# A helical minibinder against a NADAR domain-containing protein

The target, a NADAR domain-containing protein, has this sequence: MAEIIPEFVGQYRFLSNFHVEADGKTVEHRFQAAKATTPEDHARVMAAVDPNKAKYAGRSIQLRTDWEQVKVQIMVGLLQQKFADPELRQKLADTGTAYLQEGNHWNDRYWGVDRKTGIGRNVLGHSLMLVRATL

The starting design is a 69-residue minibinder: MDKELERRIKAYEKSLKLFEEMKEDLEKSESGNDEDRKLKKELIKMIRIQIKRAEEIIKEIEKELKEKQ

The two are predicted to dock like this:
């Protein structure tokens, strides 16, 4: 078992928010849609063809005013839903006690870290480790 | 080998600090609606569990290092 999983690629791609779940949607879709203040904006984000388009759609909608206060708990809830799937649940459990890190190249130092320097808050990795701890 | 175990300890110590900050931020935040309040409480509970597990892992690694002296 790897002690540190530094990036969600290859065999660890299932940890990425871009992993496509059974309904063809992703955690990224649901996270961006959760920003919406109306059912219409929620539906528009969910209808995106892929998670990159969902991310861009999430930038264009009216943002709920409490977003910064709730975004982490929303992410954990969405991950709990994702890992309720038995196959994904087992794959997450199989990572054991490894430190989970979302290394990236696009300078997201809140949800992840810079892949080269390790600088960042890695909030996605910590959220995943929280969900793993409750299995 | 001892360097690898020390690296693991540092990674888990960083994780403890970040979990504590995350918990403190949640405890200070105002809840939006009842669903958000319930999720916040559940998240704080989950964070406490993970902090305890990380502390146990650190202790296990420290014990292993001491036994190799």
């Amino acid at each position: 078992m790897a002690e540190i999983i530094p990036e969600f690629v290859g065999q660890y791609r299932f940890l990425s928010n871009f992993h496509v779940e059974a309904d063809g949607k992703t955690v990224e879709h649901r996270f961006q849609a959760a920003k919406a203040t109306t059912p219409e904006d929620h539906a528009r984000v969910m209808a995106a063809v892929d998670p990159n388009k969902a991310k861009y759609a999430g930038r264009s909608i009216q943002l709920r005013t409490d977003w910064e206060q709730v975004k982490v708990q929303i992410m954990v809830g969405l991950l709990q839903q994702k890992f309720a799937d038995p196959e994904l649940r087992q794959k997450l459990a199989d990572t054991g006690t490894a430190y989970l890190q979302e290394g990236n190249h696009w300078n997201d130092r809140y949800w992840g870290v810079d892949r080269k320097t390790g600088i960042g808050r890695n909030v996605l990795g910590h959220s995943l480790m929280l969900v793993r701890a409750t299995l | 080998m001892d360097k690898e175990l020390e690296r693991r300890i540092k990674a888990y110590e960083k994780s403890l600090k970040l979990f504590e900050e995350m918990k403190e931020d949640l405890e200070k935040s105002e809840s939006g609606n009842d669903e958000d309040r319930k999720l916040k409480k559940e998240l704080i509970k989950m964070i406490r569990i993970q902090i305890k597990r990380a502390e146990e892992i650190i202790k296990e690694i420290e014990k292993e290092l001491k036994e190799k002296q």

The binder lays two helices across the site. Helix 1 meets target E3, Y99, R121 and H126, while helix 2 runs from target R64 past Q73, V76 and L130 to A133 and T97. All structures and outcomes here are computed predictions, with no binding measurements behind them. Each trial is compared with the reference, the best design so far, which is initially the starting design.

## The binder's N-terminus and the target's A133 edge

Trial 1, D to R at position 2, ranks level with the reference. Neither side chain holds a contact with the target, which probably explains why reversing the charge matters so little.

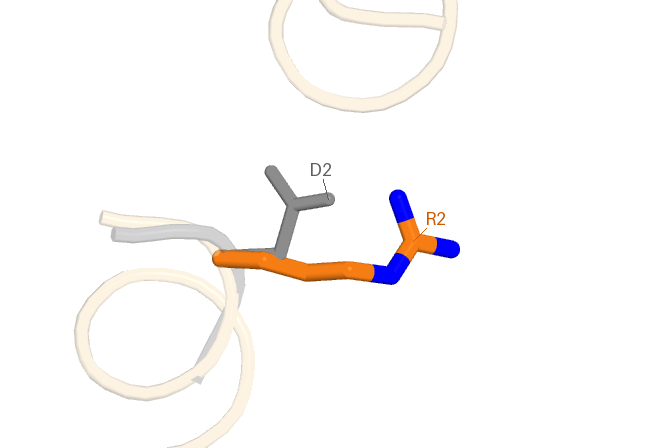
D to R at position 2, with the old binder overlaid on the new pose, the old side chain gray, the new one orange, and no target residue (blue in the close-ups) near enough to draw. Dashes in these pictures mark polar contacts in a single prediction; the description keeps to bonds found in a majority of the models.

In trial 2, I to V at position 49 leaves the ranking essentially unchanged. Neither residue touches the target consistently, and the loss of a few contacts elsewhere has no evident cost.

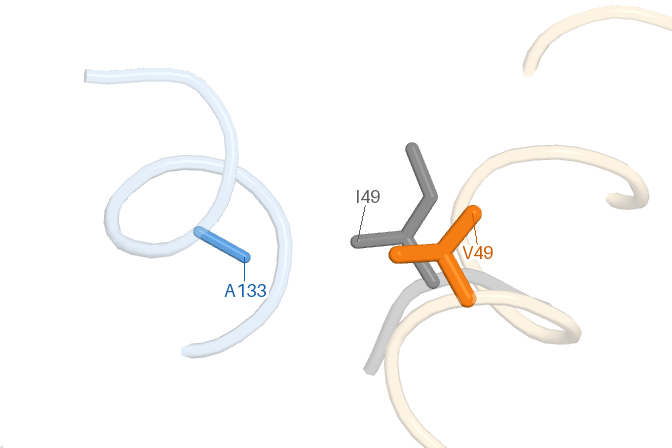
I to V at position 49, near target A133.

## Helix 1 along Y99, H126 and E3

Trial 3, S to N at position 15, is expected to hurt. The serine rests against target Y99 and hydrogen-bonds to H126. Asparagine is also polar, but its longer amide may not fit there. The variant has no reliable pose to confirm this.

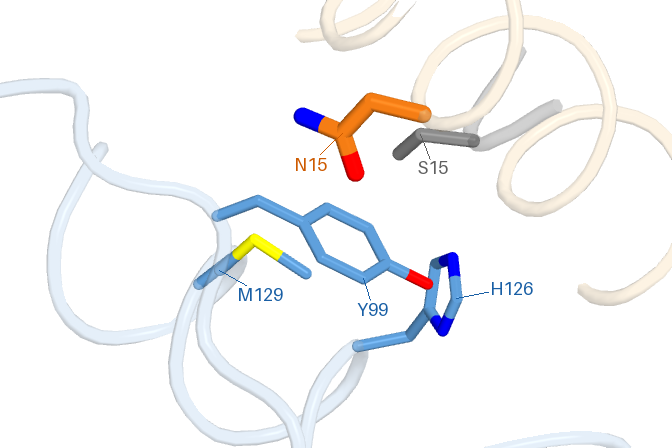
S to N at position 15, among target Y99, H126 and M129.

E to D at position 4, in trial 4, is predicted to be neutral. The shorter acid withdraws from the like-charged target E3, but any repulsion relieved seems too small to matter.

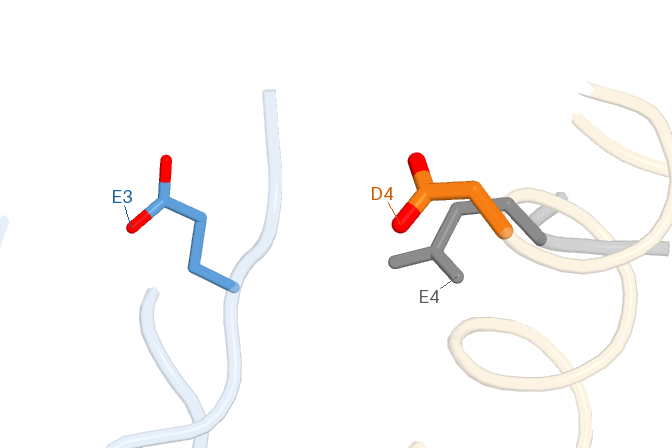
E to D at position 4, beside target E3.

## The target's helical face and its margins

Trial 5 combines E to K at position 21 with L to R at position 43, and scores below the reference. The glutamate forms a salt bridge with target R121, and the leucine packs against target V72, Q73 and V76. Lysine could repel R121, while arginine brings charge into a largely nonpolar contact. No dependable pose emerges, and either replacement or both could be responsible.

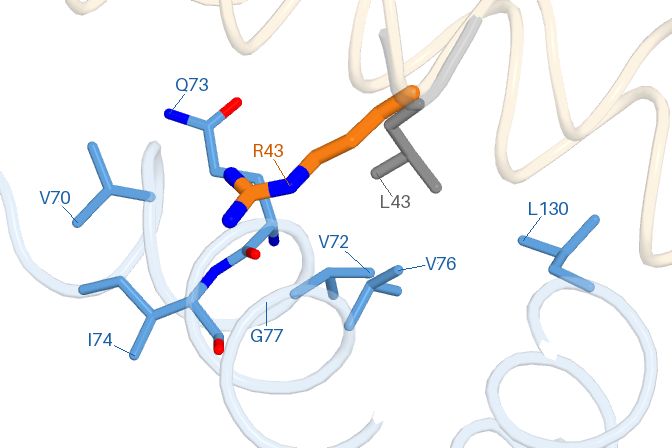
L to R at position 43, with the variant overlaid on the earlier design's pose near target V72, Q73, V76 and L130.

Trial 6, I to L at position 57, ranks alongside the reference. Leucine gives up isoleucine's contact with target T97, suggesting that this peripheral packing contributes little.

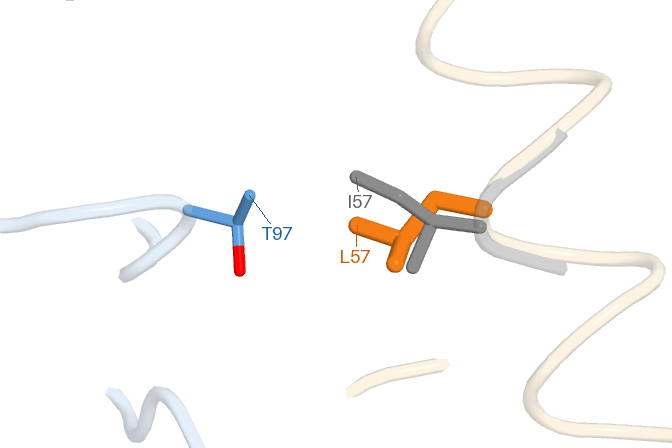
I to L at position 57, near target T97.

In trial 7, M to Y at position 46 is predicted to be damaging. The flexible methionine settles among target V76, Q80, L130 and T134. A rigid ring with a polar tip may be too bulky for this hollow, though the variant's placement is too uncertain to tell.

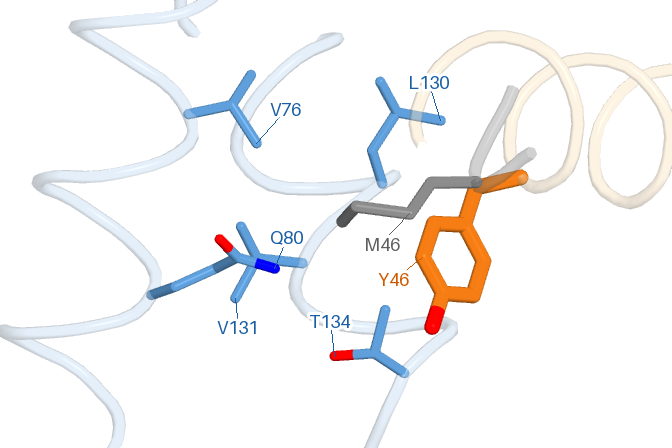
M to Y at position 46, surrounded by target V76, Q80, L130, V131 and T134.

Trial 8, I to V at position 47, is predicted to be tolerated. Valine still reaches target L130, so the extra carbon appears dispensable. The starting design remains the reference.

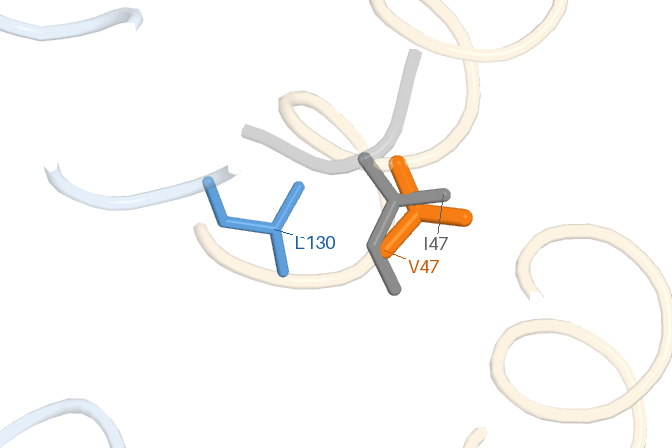
I to V at position 47, against target L130.

## The surface around Y99 and M129

Trial 9, Y to W at position 12, ranks far higher. Tyrosine hydrogen-bonds to the backbone of target T97, whereas tryptophan packs against target Y99 and M129. Binder S15 also gains packing with target H126, and binder Q50 with M129. Covering aromatic and sulfur-containing side chains with a broad ring seems worth much more than the lost hydrogen bond. This variant becomes the reference.

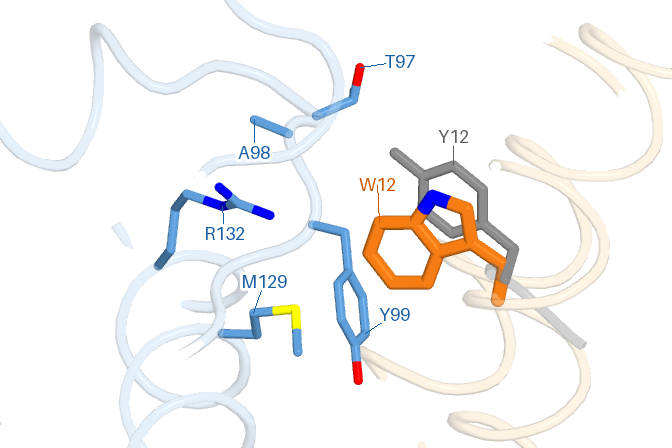
Y to W at position 12, among target T97, A98, Y99, M129 and R132.

Trial 10 pairs R to L at position 8 with A to L at position 11, and is expected to help. Position 8 shifts from target E3 and I4 to A2 and I4. Position 11 keeps target Y99 and adds I4, while binder I61 picks up target A2. The leucines plausibly extend the hydrophobic contact over the target's N-terminus, although their separate contributions are unknown. Both are carried forward.

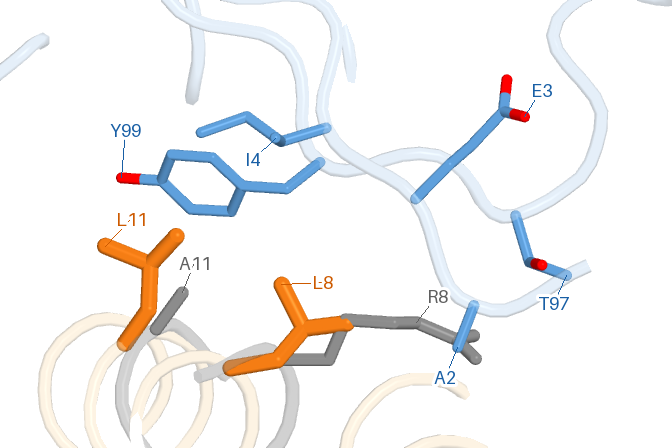
R to L at position 8 and A to L at position 11, near target A2, E3, I4 and Y99.

With S to Y at position 15, trial 11 scores far below the reference. Tyrosine loses serine's hydrogen bond and packing with target H126, lying against target I4 and Y99 instead. Its neighbors are disturbed too: binder L11 leaves Y99, W12 leaves M129 and L18 leaves H126. New contacts, including a salt bridge from binder E21 to target R121, do not compensate. Taken with the asparagine result, this suggests that position 15 needs a small side chain.

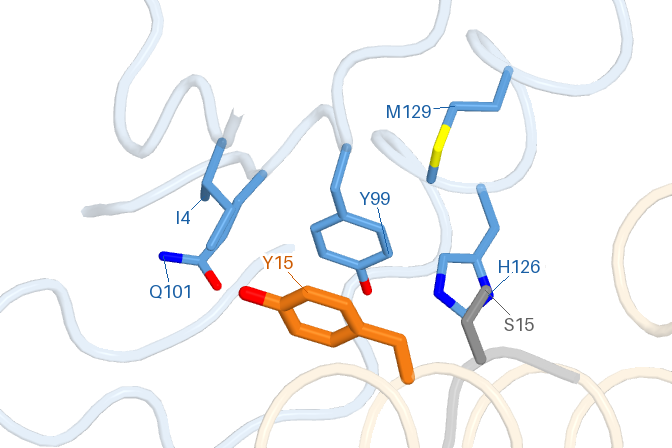
S to Y at position 15, near target I4, Y99, H126 and M129.

## Helix 2 along Q73

In trial 12, L to V at position 43 is predicted to be advantageous. Valine keeps leucine's contacts with target Q73 and V76. Elsewhere, binder E21 regains its salt bridge to target R121, and binder Q50 packs against target A133. The local contacts do not explain the gain, though a shorter nonpolar side chain may let the helices seat better. The valine joins the reference.

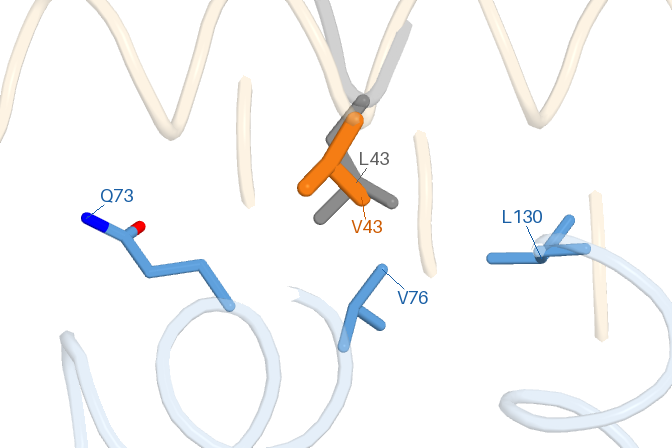
L to V at position 43, facing target Q73, V76 and L130.

Trial 13, D to M at position 36, ranks about the same as the reference. Aspartate forms a salt bridge with target R64 but sits near the like-charged D66. Methionine drops both interactions, packs against target V70 and I74, and preserves the backbone hydrogen bond to Q73. The gains and losses may simply cancel.

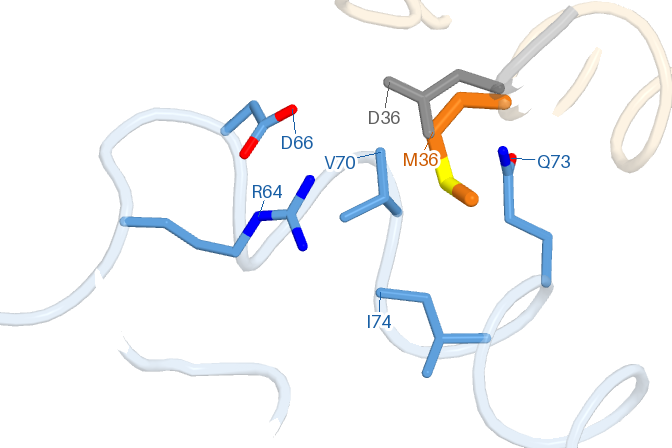
D to M at position 36, among target R64, D66, V70, Q73 and I74.

## The flanks at R121, Q80 and Q73

L to I at position 18, in trial 14, scores on a par with the reference. Both isomers pack against target R121 and H126, so the position of the branch seems unimportant. New contacts from binder S31 to target D66 and Q69 bring no evident benefit.

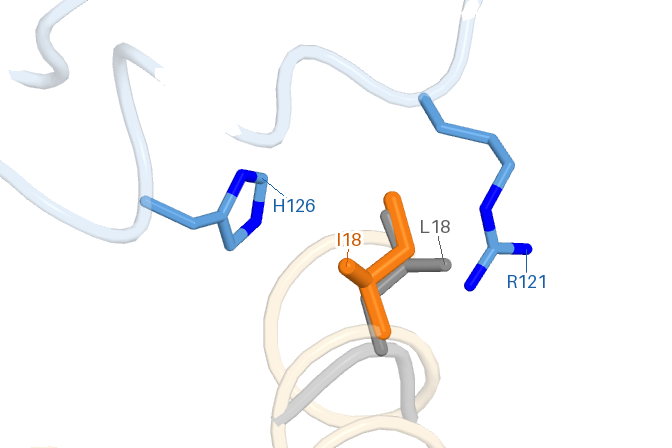
L to I at position 18, against target R121 and H126.

Trial 15, E to R at position 42, is expected to make little difference. Both residues hydrogen-bond to target Q80, and arginine also packs against it. Glutamine's neutral amide can donate or accept hydrogen bonds, which may be why either charge suits it.

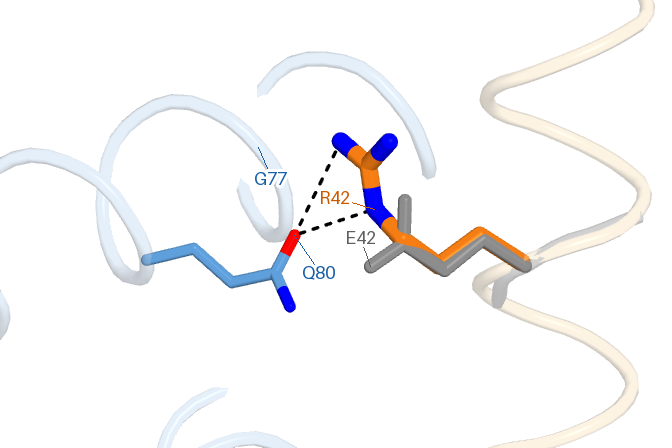
E to R at position 42, beside target G77 and Q80.

In trial 16, E to G at position 35 is predicted to be tolerated. Neither residue has a lasting target contact, and glycine's usual cost to a helix does not show in the ranking.

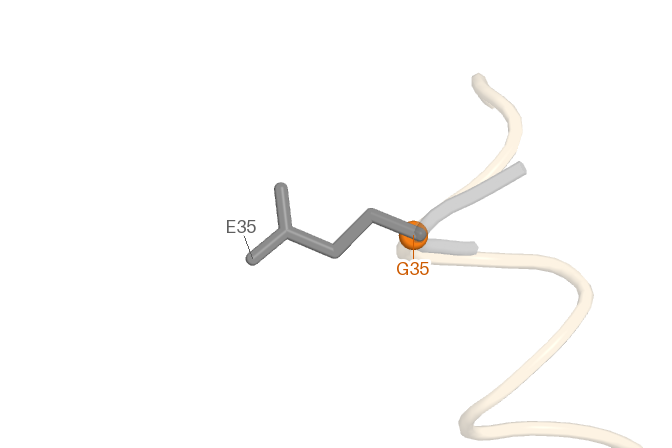
E to G at position 35, with no target residue near enough to draw.

Trial 17, L to A at position 26, ranks neither higher nor lower. Leucine only grazes target Q73, so alanine has little contact to lose, and binder M22 gains packing against target H126. The reference is unchanged.

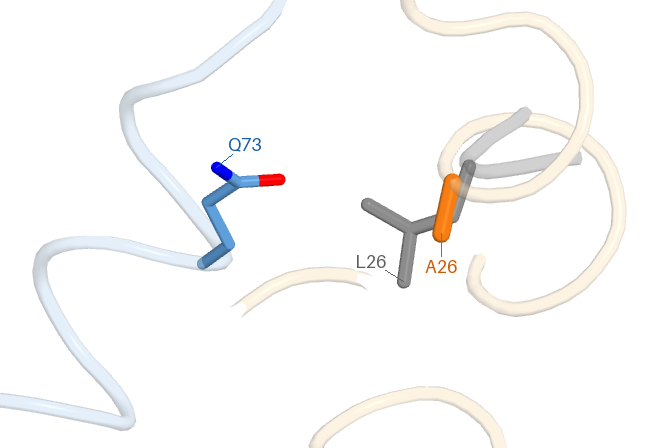
L to A at position 26, near target Q73.

## What the predictions favor at this site

The best design comes from trial 12 and carries L8, L11, W12 and V43. It ranks far above the start, and its interface is predicted with confidence.

Its sequence is: MDKELERLIKLWEKSLKLFEEMKEDLEKSESGNDEDRKLKKEVIKMIRIQIKRAEEIIKEIEKELKEKQ

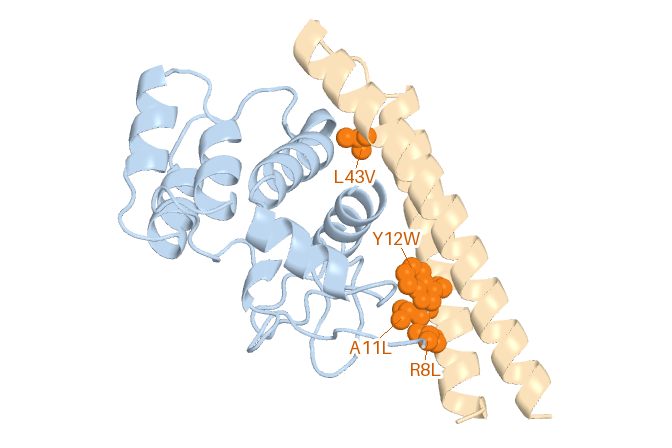
The whole final complex, with the target pale blue, the binder pale orange, and side chains that differ from the start as orange spheres.

On helix 1, the predictions favor tryptophan at position 12 to cover target Y99 and M129, with leucines at 8 and 11, tested only together, over the target's N-terminus. They favor a small serine at 15 to hydrogen-bond with target H126, and accept leucine or isoleucine at 18. Binder F19 packs on target H126, M129 and L130, but its importance is untested.

On helix 2, they favor compact valine at 43 against target Q73 and V76, flexible methionine at 46 in the neighboring hollow, and isoleucine or valine at 47 on target L130.

The replacements to avoid are asparagine or tyrosine at 15, tyrosine at 46, and the combination of lysine at 21 with arginine at 43. Those tried at positions 2, 4, 26, 35, 36, 42, 49 and 57 are expected to matter little. Overall, this target appears to reward well-fitted nonpolar packing more than adjustments to charge around the rim.